# Editing a minibinder against a Rhodopirellula baltica integrase

The target is the integrase catalytic subunit from Rhodopirellula baltica.

Target sequence: MDRHHPIRKAMRRSGRRNRKQKPGFIRKQAADRVSIHDRPKVASNRKRVGDWELDLVVCKKSTGYLVTAVDRKTGYTLVGRCKKKSSRLVMDTIRAMFSKVPKKYIKTMTFDNGTEFFYHPLLSTWFKVKVFFADPYCSGQRGTNENTNGLLRQYFPKGVDYGSISWQQVRKAAMLLNLRPRKRHGYQTPASLFQ

Starting binder: SKEKMRAAEKFVKKFKKDYGKLMRRMIRKQLRDLLKEAREEGSEAKAKEAIQLAKEVKVEFKKFRDEFVAGIREEARQ

This is the structural model for those sequences.
Amino acid sequence: MDRHHPIRKAMRRSGRRNRKQKPGFIRKQAADRVSIHDRPKVASNRKRVGDWELDLVVCKKSTGYLVTAVDRKTGYTLVGRCKKKSSRLVMDTIRAMFSKVPKKYIKTMTFDNGTEFFYHPLLSTWFKVKVFFADPYCSGQRGTNENTNGLLRQYFPKGVDYGSISWQQVRKAAMLLNLRPRKRHGYQTPASLFQ
Amino acid sequence: SKEKMRAAEKFVKKFKKDYGKLMRRMIRKQLRDLLKEAREEGSEAKAKEAIQLAKEVKVEFKKFRDEFVAGIREEARQ
């Protein structure tokens, strides 16, 4: 790891004991990660467009991943392909996924505490977005991603080879997800609500 | 459950109209974007794939619409 990388500088920030971030053997990284508990109430309450939950979905062991981003208010979903579970490649994939999203709809991004998100400060540089991290082993804090990943598996069952997934298939799945009426929204679609 | 059925049929009528408009708008937008990408790359194969995708997506949306409407009607019968 580059010892002079901006992320490493941020990781050297002195932290108070009992800060909101959980301690561990990667304490400097955890100390620089902003907890989901500091996320704006409007994002936590799903009151506005622009608060995204992001995740990696395994396609087939060692062959590739899908990156998902789901807007918490609307359920609107972006999907990207990522060959490796590498933090830099994941960040580049996210950058491409959001390239056509209006900046006014990129307010926060929430991740789990996976090491694949190590380079998350790049997102703040690129989008001026605030990044938050869920507590370890608290999948309920990111229930929007779990719902979407379940639906996505109808198009990409676990074990599908990454090389067999075309960009057109990814776009088709995203369109079908975004035009699926959702009971929790009075059967409105994510696409209609995201506008 | 006459009231439920009447409400369900009113919802179904509006849903079919609104969903059809939304579906056509989204498919046209996606197709336009994909054809632009194919043109910029000079790829006739990509253009043909985009057109075929739009046809497939249209068929799948009609199937989903019909299944969804059937589900709404079934729920109202209870």

All structures and binding effects here are computed rather than measured, and they may be mistaken.

## Trial 1: p.Phe11Ala and p.Val57Asp

Q: How would p.Phe11Ala with p.Val57Asp change the binder's engagement with the target?

A: Predicted engagement weakens, so the starting design remains the current lead. In it, Phe11 on binder helix 1 rests against target Tyr187, and Val57 on helix 2 against target Lys172. The variant cannot be placed reliably, so contacts do not reveal which edit hurts.

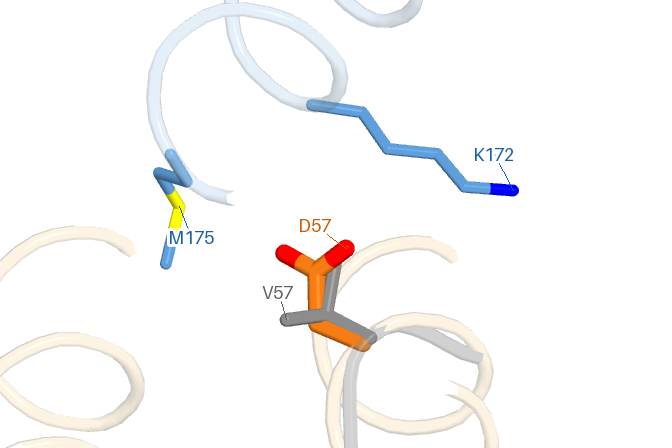
p.Val57Asp overlaid on the earlier pose near target Lys172 and Met175, with the old side chain gray, the new one orange and target residues blue. These views use one predicted model apiece and draw its polar contacts as dashes; some don't hold up in repeat predictions, and the text doesn't count them.

## Trial 2: p.Phe61Leu

Q: What impact does p.Phe61Leu have on binding strength?

A: Predicted strength increases, and this variant becomes the current lead. On helix 2, leucine meets target Leu176 and Leu179, as phenylalanine does. Binder Val57 now reaches target Met175, and binder Gln30 hydrogen-bonds to the backbone of target Arg171. The smaller hydrophobic side chain may let the helices settle closer.

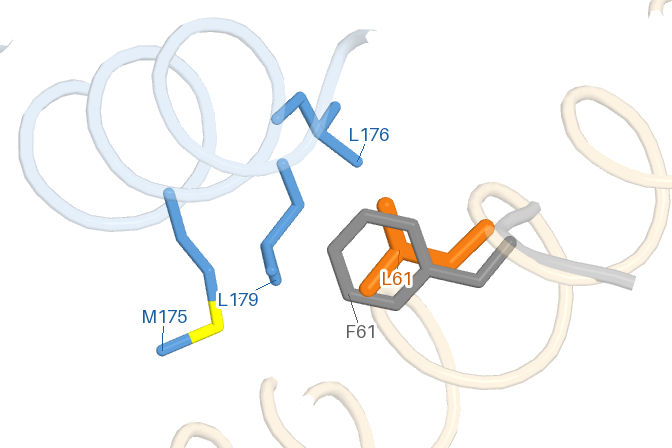
p.Phe61Leu beside target Met175, Leu176 and Leu179.

## Trial 3: p.Phe11Gln and p.Phe64Trp

Q: How do p.Phe11Gln and p.Phe64Trp alter recognition of the target?

A: Modelled recognition worsens, and both are dropped. Binder Gln11 only grazes target Tyr187. On helix 2, Trp64 keeps target Arg180 but trades Pro181 for Tyr155 and Leu176. Binder Asp33 also loses its salt bridge to target Lys100. Either edit could be responsible.

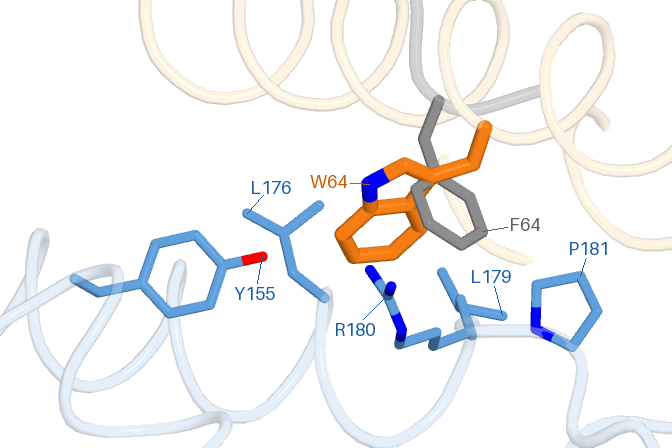
p.Phe64Trp among target Tyr155, Leu176, Arg180 and Pro181.

## Trial 4: p.Leu61Trp

Q: Is the p.Leu61Trp variant likely to gain or lose affinity?

A: It is predicted to lose affinity, so leucine stays. No dependable pose emerges, but tryptophan is plausibly too bulky for the space beside target Leu176 and Leu179.

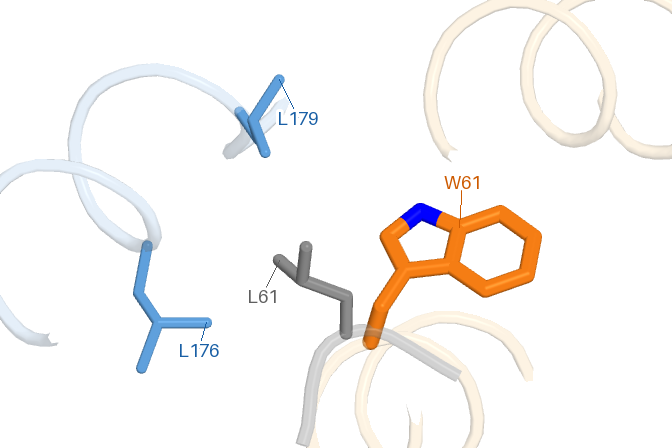
p.Leu61Trp beside target Leu176 and Leu179.

## Trial 5: p.Asp33Thr and p.Leu34Val

Q: With p.Asp33Thr and p.Leu34Val, does the binder hold on as well as before?

A: No, its computed hold is weaker, and neither helix 1 edit is kept. Uncharged Thr33 cannot maintain the salt bridge to target Lys100, while Val34 still touches target Arg171. Lost charge may matter, but its effect is not separated from that of the shorter valine.

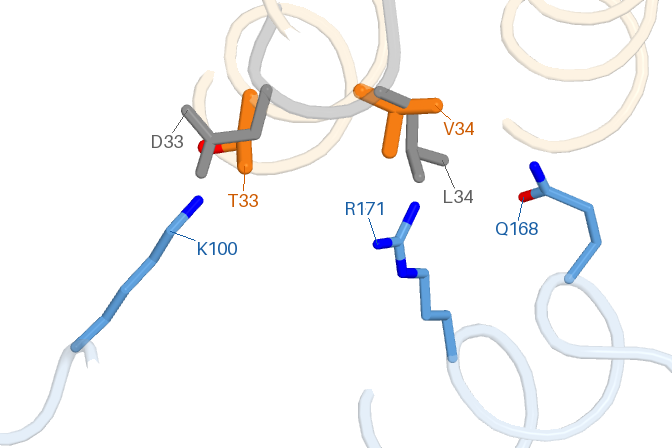
p.Asp33Thr and p.Leu34Val near target Lys100, Gln168 and Arg171.

## Trial 6: p.Leu34Tyr

Q: Should p.Leu34Tyr be avoided?

A: Not necessarily; it is predicted to be neutral, and the current lead stands. The side chain leaves target Arg171 for Trp167, perhaps exchanging one contact for an aromatic one of similar value.

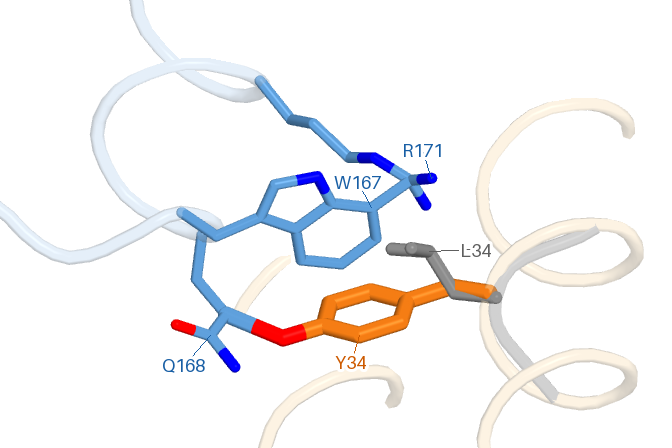
p.Leu34Tyr near target Trp167, Gln168 and Arg171.

## Trial 7: p.Phe11Arg and p.Glu60Asp

Q: How would p.Phe11Arg with p.Glu60Asp change engagement?

A: Predicted engagement is about the same, and neither is adopted. Binder Arg11 merely brushes target Gly186 and Tyr187, while Asp60 on helix 2 retains target Leu176. Gains elsewhere, including binder Ile27 against target Met175, may offset losses such as the bridge to target Lys100.

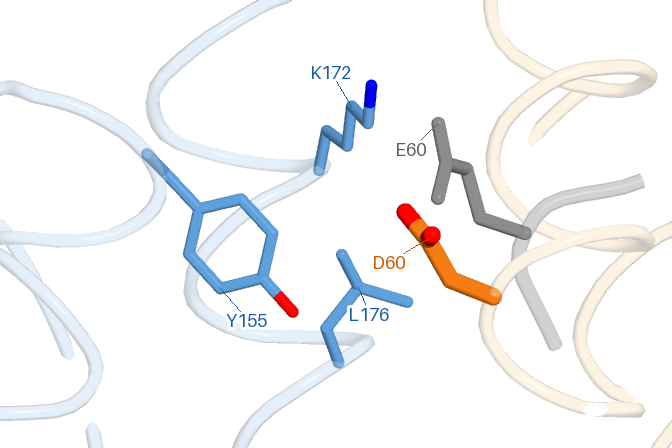
p.Glu60Asp near target Tyr155, Lys172 and Leu176.

## Trial 8: p.Leu61Lys

Q: What does p.Leu61Lys do to binding strength?

A: Computed strength decreases, so the edit is discarded. Leucine nestles against target Leu176 and Leu179, whereas lysine finds no lasting partner. Its charge is probably ill suited to this nonpolar patch.

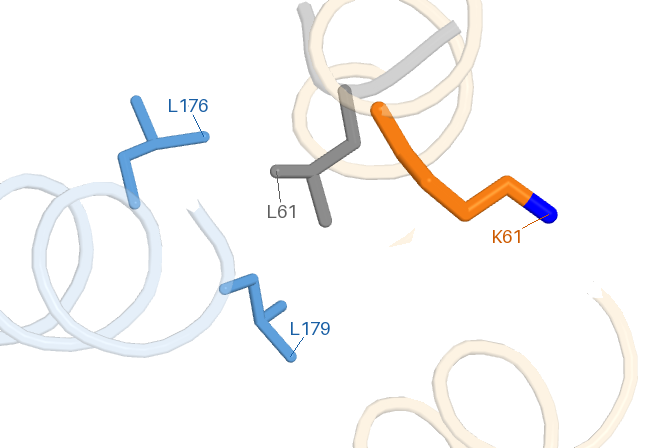
p.Leu61Lys beside target Leu176 and Leu179.

## Trial 9: p.Tyr19Phe and p.Phe64Tyr

Q: How do p.Tyr19Phe and p.Phe64Tyr alter recognition?

A: Predicted recognition worsens, leaving the current lead in place. Without its hydroxyl, residue 19 on helix 1 loses a hydrogen bond to the backbone of target Leu179, along with packing against Pro181 and Thr189. Binder Tyr64 adds a hydrogen bond to target Arg180, apparently without making up the difference.

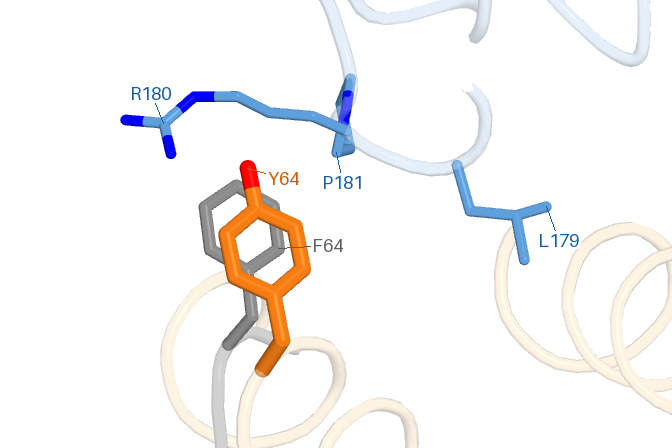
p.Phe64Tyr near target Leu179, Arg180 and Pro181.

## Trial 10: p.Glu49Asp

Q: Is p.Glu49Asp likely to raise or lower affinity?

A: Likely neither; predicted affinity holds, and glutamate stays. Glu49 on helix 2 only skims target Gln168, so little seems to be lost when the shorter aspartate falls out of contact.

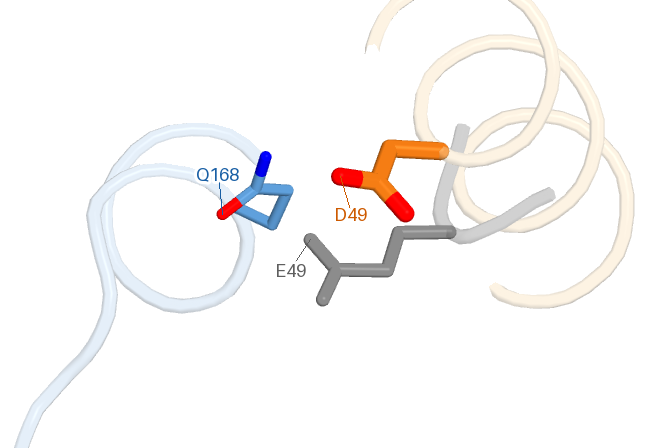
p.Glu49Asp near target Gln168.

## Trial 11: p.Leu22Phe and p.Leu53His

Q: Does the binder hold on as well with p.Leu22Phe and p.Leu53His?

A: No, it is expected to hold less well, so both leucines remain. Leu22 on helix 1 lies against target Leu179, Thr189, Ala191 and Ser192, and Leu53 on helix 2 against target Gln168 and Lys172. Added bulk or polarity could disturb these sites, but the variant's placement is too uncertain to tell.

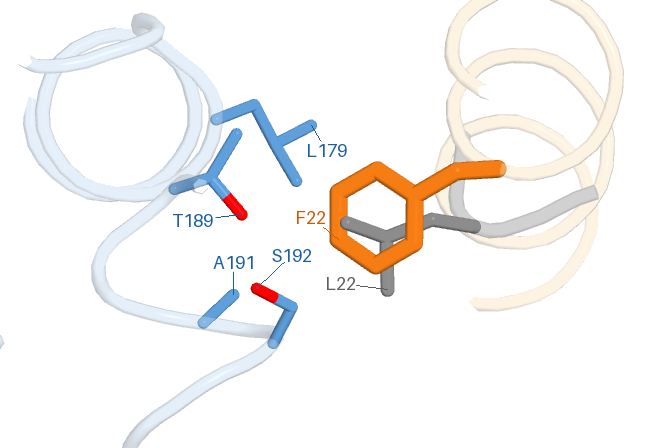
p.Leu22Phe near target Leu179, Thr189, Ala191 and Ser192.

## Trial 12: p.Tyr19Gln and p.Asp33Asn

Q: Should the pairing of p.Tyr19Gln and p.Asp33Asn be avoided?

A: Yes, predicted binding drops, and the pair is set aside. Neither new side chain stays in touch with the target. The ring packing and hydrogen bond at target Leu179 vanish together with the bridge to Lys100, so the cost cannot be assigned to one edit.

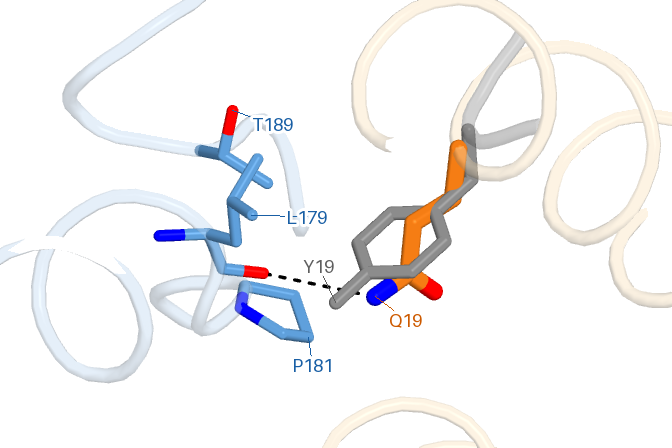
p.Tyr19Gln near target Leu179, Pro181 and Thr189.

## Trial 13: p.Tyr19Trp

Q: How would p.Tyr19Trp change engagement?

A: It greatly strengthens predicted engagement, and the variant becomes the current lead. Tryptophan, also an aromatic hydrogen-bond donor, keeps the bond and packing at target Leu179 while giving up Pro181 and Thr189. Binder Met23 and Met26 gain contacts with target Leu179 and Ala191 respectively, which may contribute. Binder Gln30 loses its hydrogen bond, suggesting that bond is dispensable.

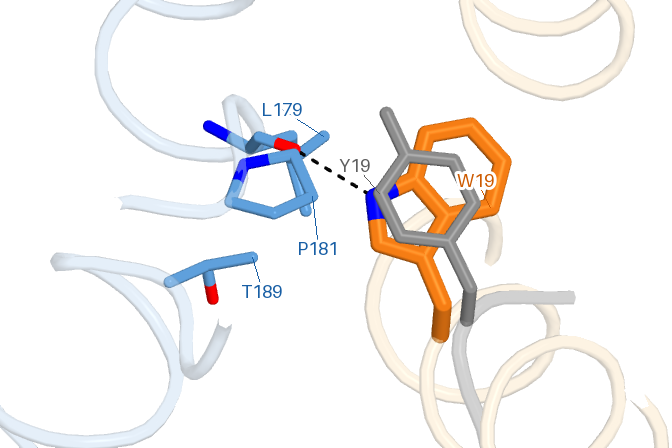
p.Tyr19Trp near target Leu179, Pro181 and Thr189.

## Trial 14: p.Glu60Asp

Q: What impact does p.Glu60Asp alone have on binding strength?

A: Modelled strength decreases, so glutamate is retained. Binder Glu60 lightly touches target Leu176, whereas Asp60 packs against target Lys172 and forms a salt bridge with it. These seemingly favorable contacts do not explain the decline.

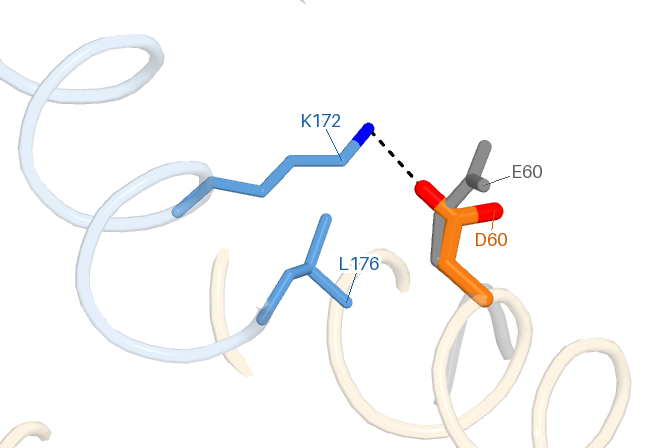
p.Glu60Asp near target Lys172 and Leu176.

## Trial 15: p.Leu61Met

Q: How does p.Leu61Met alter recognition?

A: Predicted recognition worsens sharply, and leucine stays. In the current lead, Leu61 touches target Met175, Leu176 and Leu179; methionine loses Met175. A flexible, unbranched chain may fit less snugly, though this modest contact change hardly accounts for so large a fall.

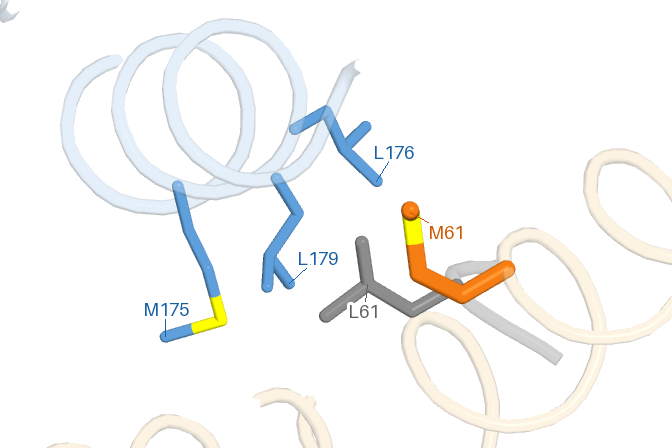
p.Leu61Met beside target Met175, Leu176 and Leu179.

## Trial 16: p.Glu49Asn

Q: Is the p.Glu49Asn variant likely to gain or lose affinity?

A: It is expected to lose affinity and is not kept. In the current lead, Glu49 now packs against and hydrogen-bonds to target Gln168, which asparagine scarcely reaches. There may be more to lose here than in trial 10.

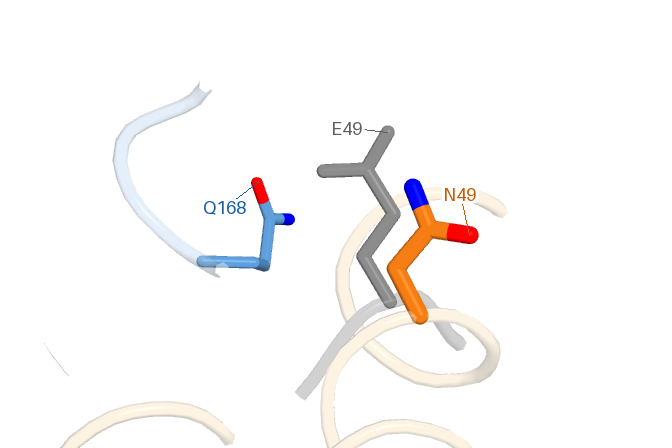
p.Glu49Asn near target Gln168.

## Trial 17: p.Trp19Tyr and p.Phe68Ala

Q: With p.Trp19Tyr and p.Phe68Ala, does the binder hold on as well as before?

A: Yes, and it is predicted to hold even better, so both edits enter the current lead. Binder Tyr19 keeps the backbone bond to target Leu179 and shifts its packing back to Pro181 and Thr189. Ala68 on helix 2 still touches target Pro181 and Tyr187. Binder Phe15 gains target Tyr187, and binder Val57 and Phe64 gain target Leu176, perhaps because removing a ring allows closer seating.

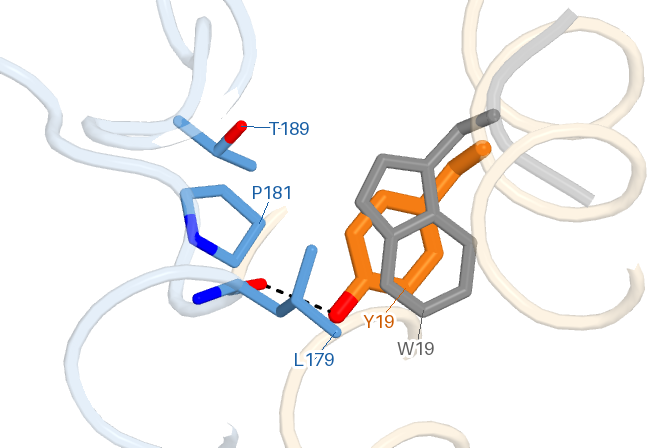
p.Trp19Tyr near target Leu179, Pro181 and Thr189, with the old binder overlaid on the new pose.

## What this target wants from a binder

The best design overall comes from trial 17: SKEKMRAAEKFVKKFKKDYGKLMRRMIRKQLRDLLKEAREEGSEAKAKEAIQLAKEVKVELKKFRDEAVAGIREEARQ

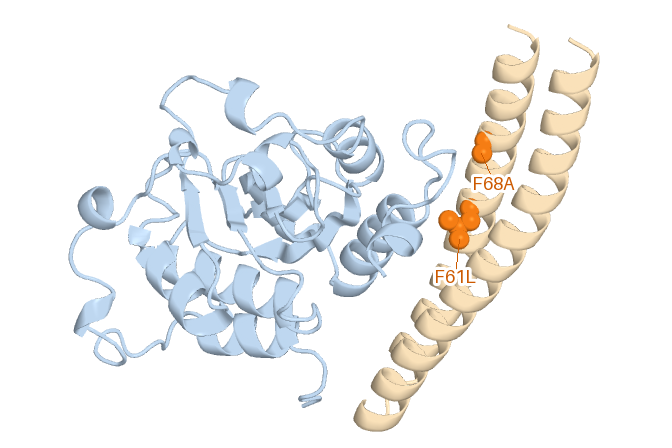
The whole final complex, with the target pale blue, the binder pale orange and side chains that differ from the start as orange spheres.

This design carries p.Phe61Leu and p.Phe68Ala, has a confidently modelled interface, and is predicted to bind far better than the start. It differs from the trial 2 design only by Ala68, which supports a benefit from alanine alongside Tyr19. Trp19 with Ala68 remains untested.

The predictions favor hydrophobic coverage of target Met175, Leu176 and Leu179 on a helix, and of Pro181 and Tyr187 in the following loop. Binder Phe15, Tyr19, Leu22, Met26, Val57, Leu61, Phe64, Ala68 and Ile72 supply most of it. Binder position 61 does best with compact, branched leucine, and position 68 with alanine rather than phenylalanine. Position 19 appears to want an aromatic side chain that can donate a hydrogen bond to the backbone of target Leu179.

Around this core, binder Glu37, Glu56, Glu67 and Glu75 pair with target Arg171, Lys172, Arg180 and Lys183 respectively, though no trial edits them. The predictions also favor keeping glutamate at binder positions 49 and 60, where the cost of shortening seems to depend on context, and avoiding aromatic rings, lysine and especially methionine at position 61.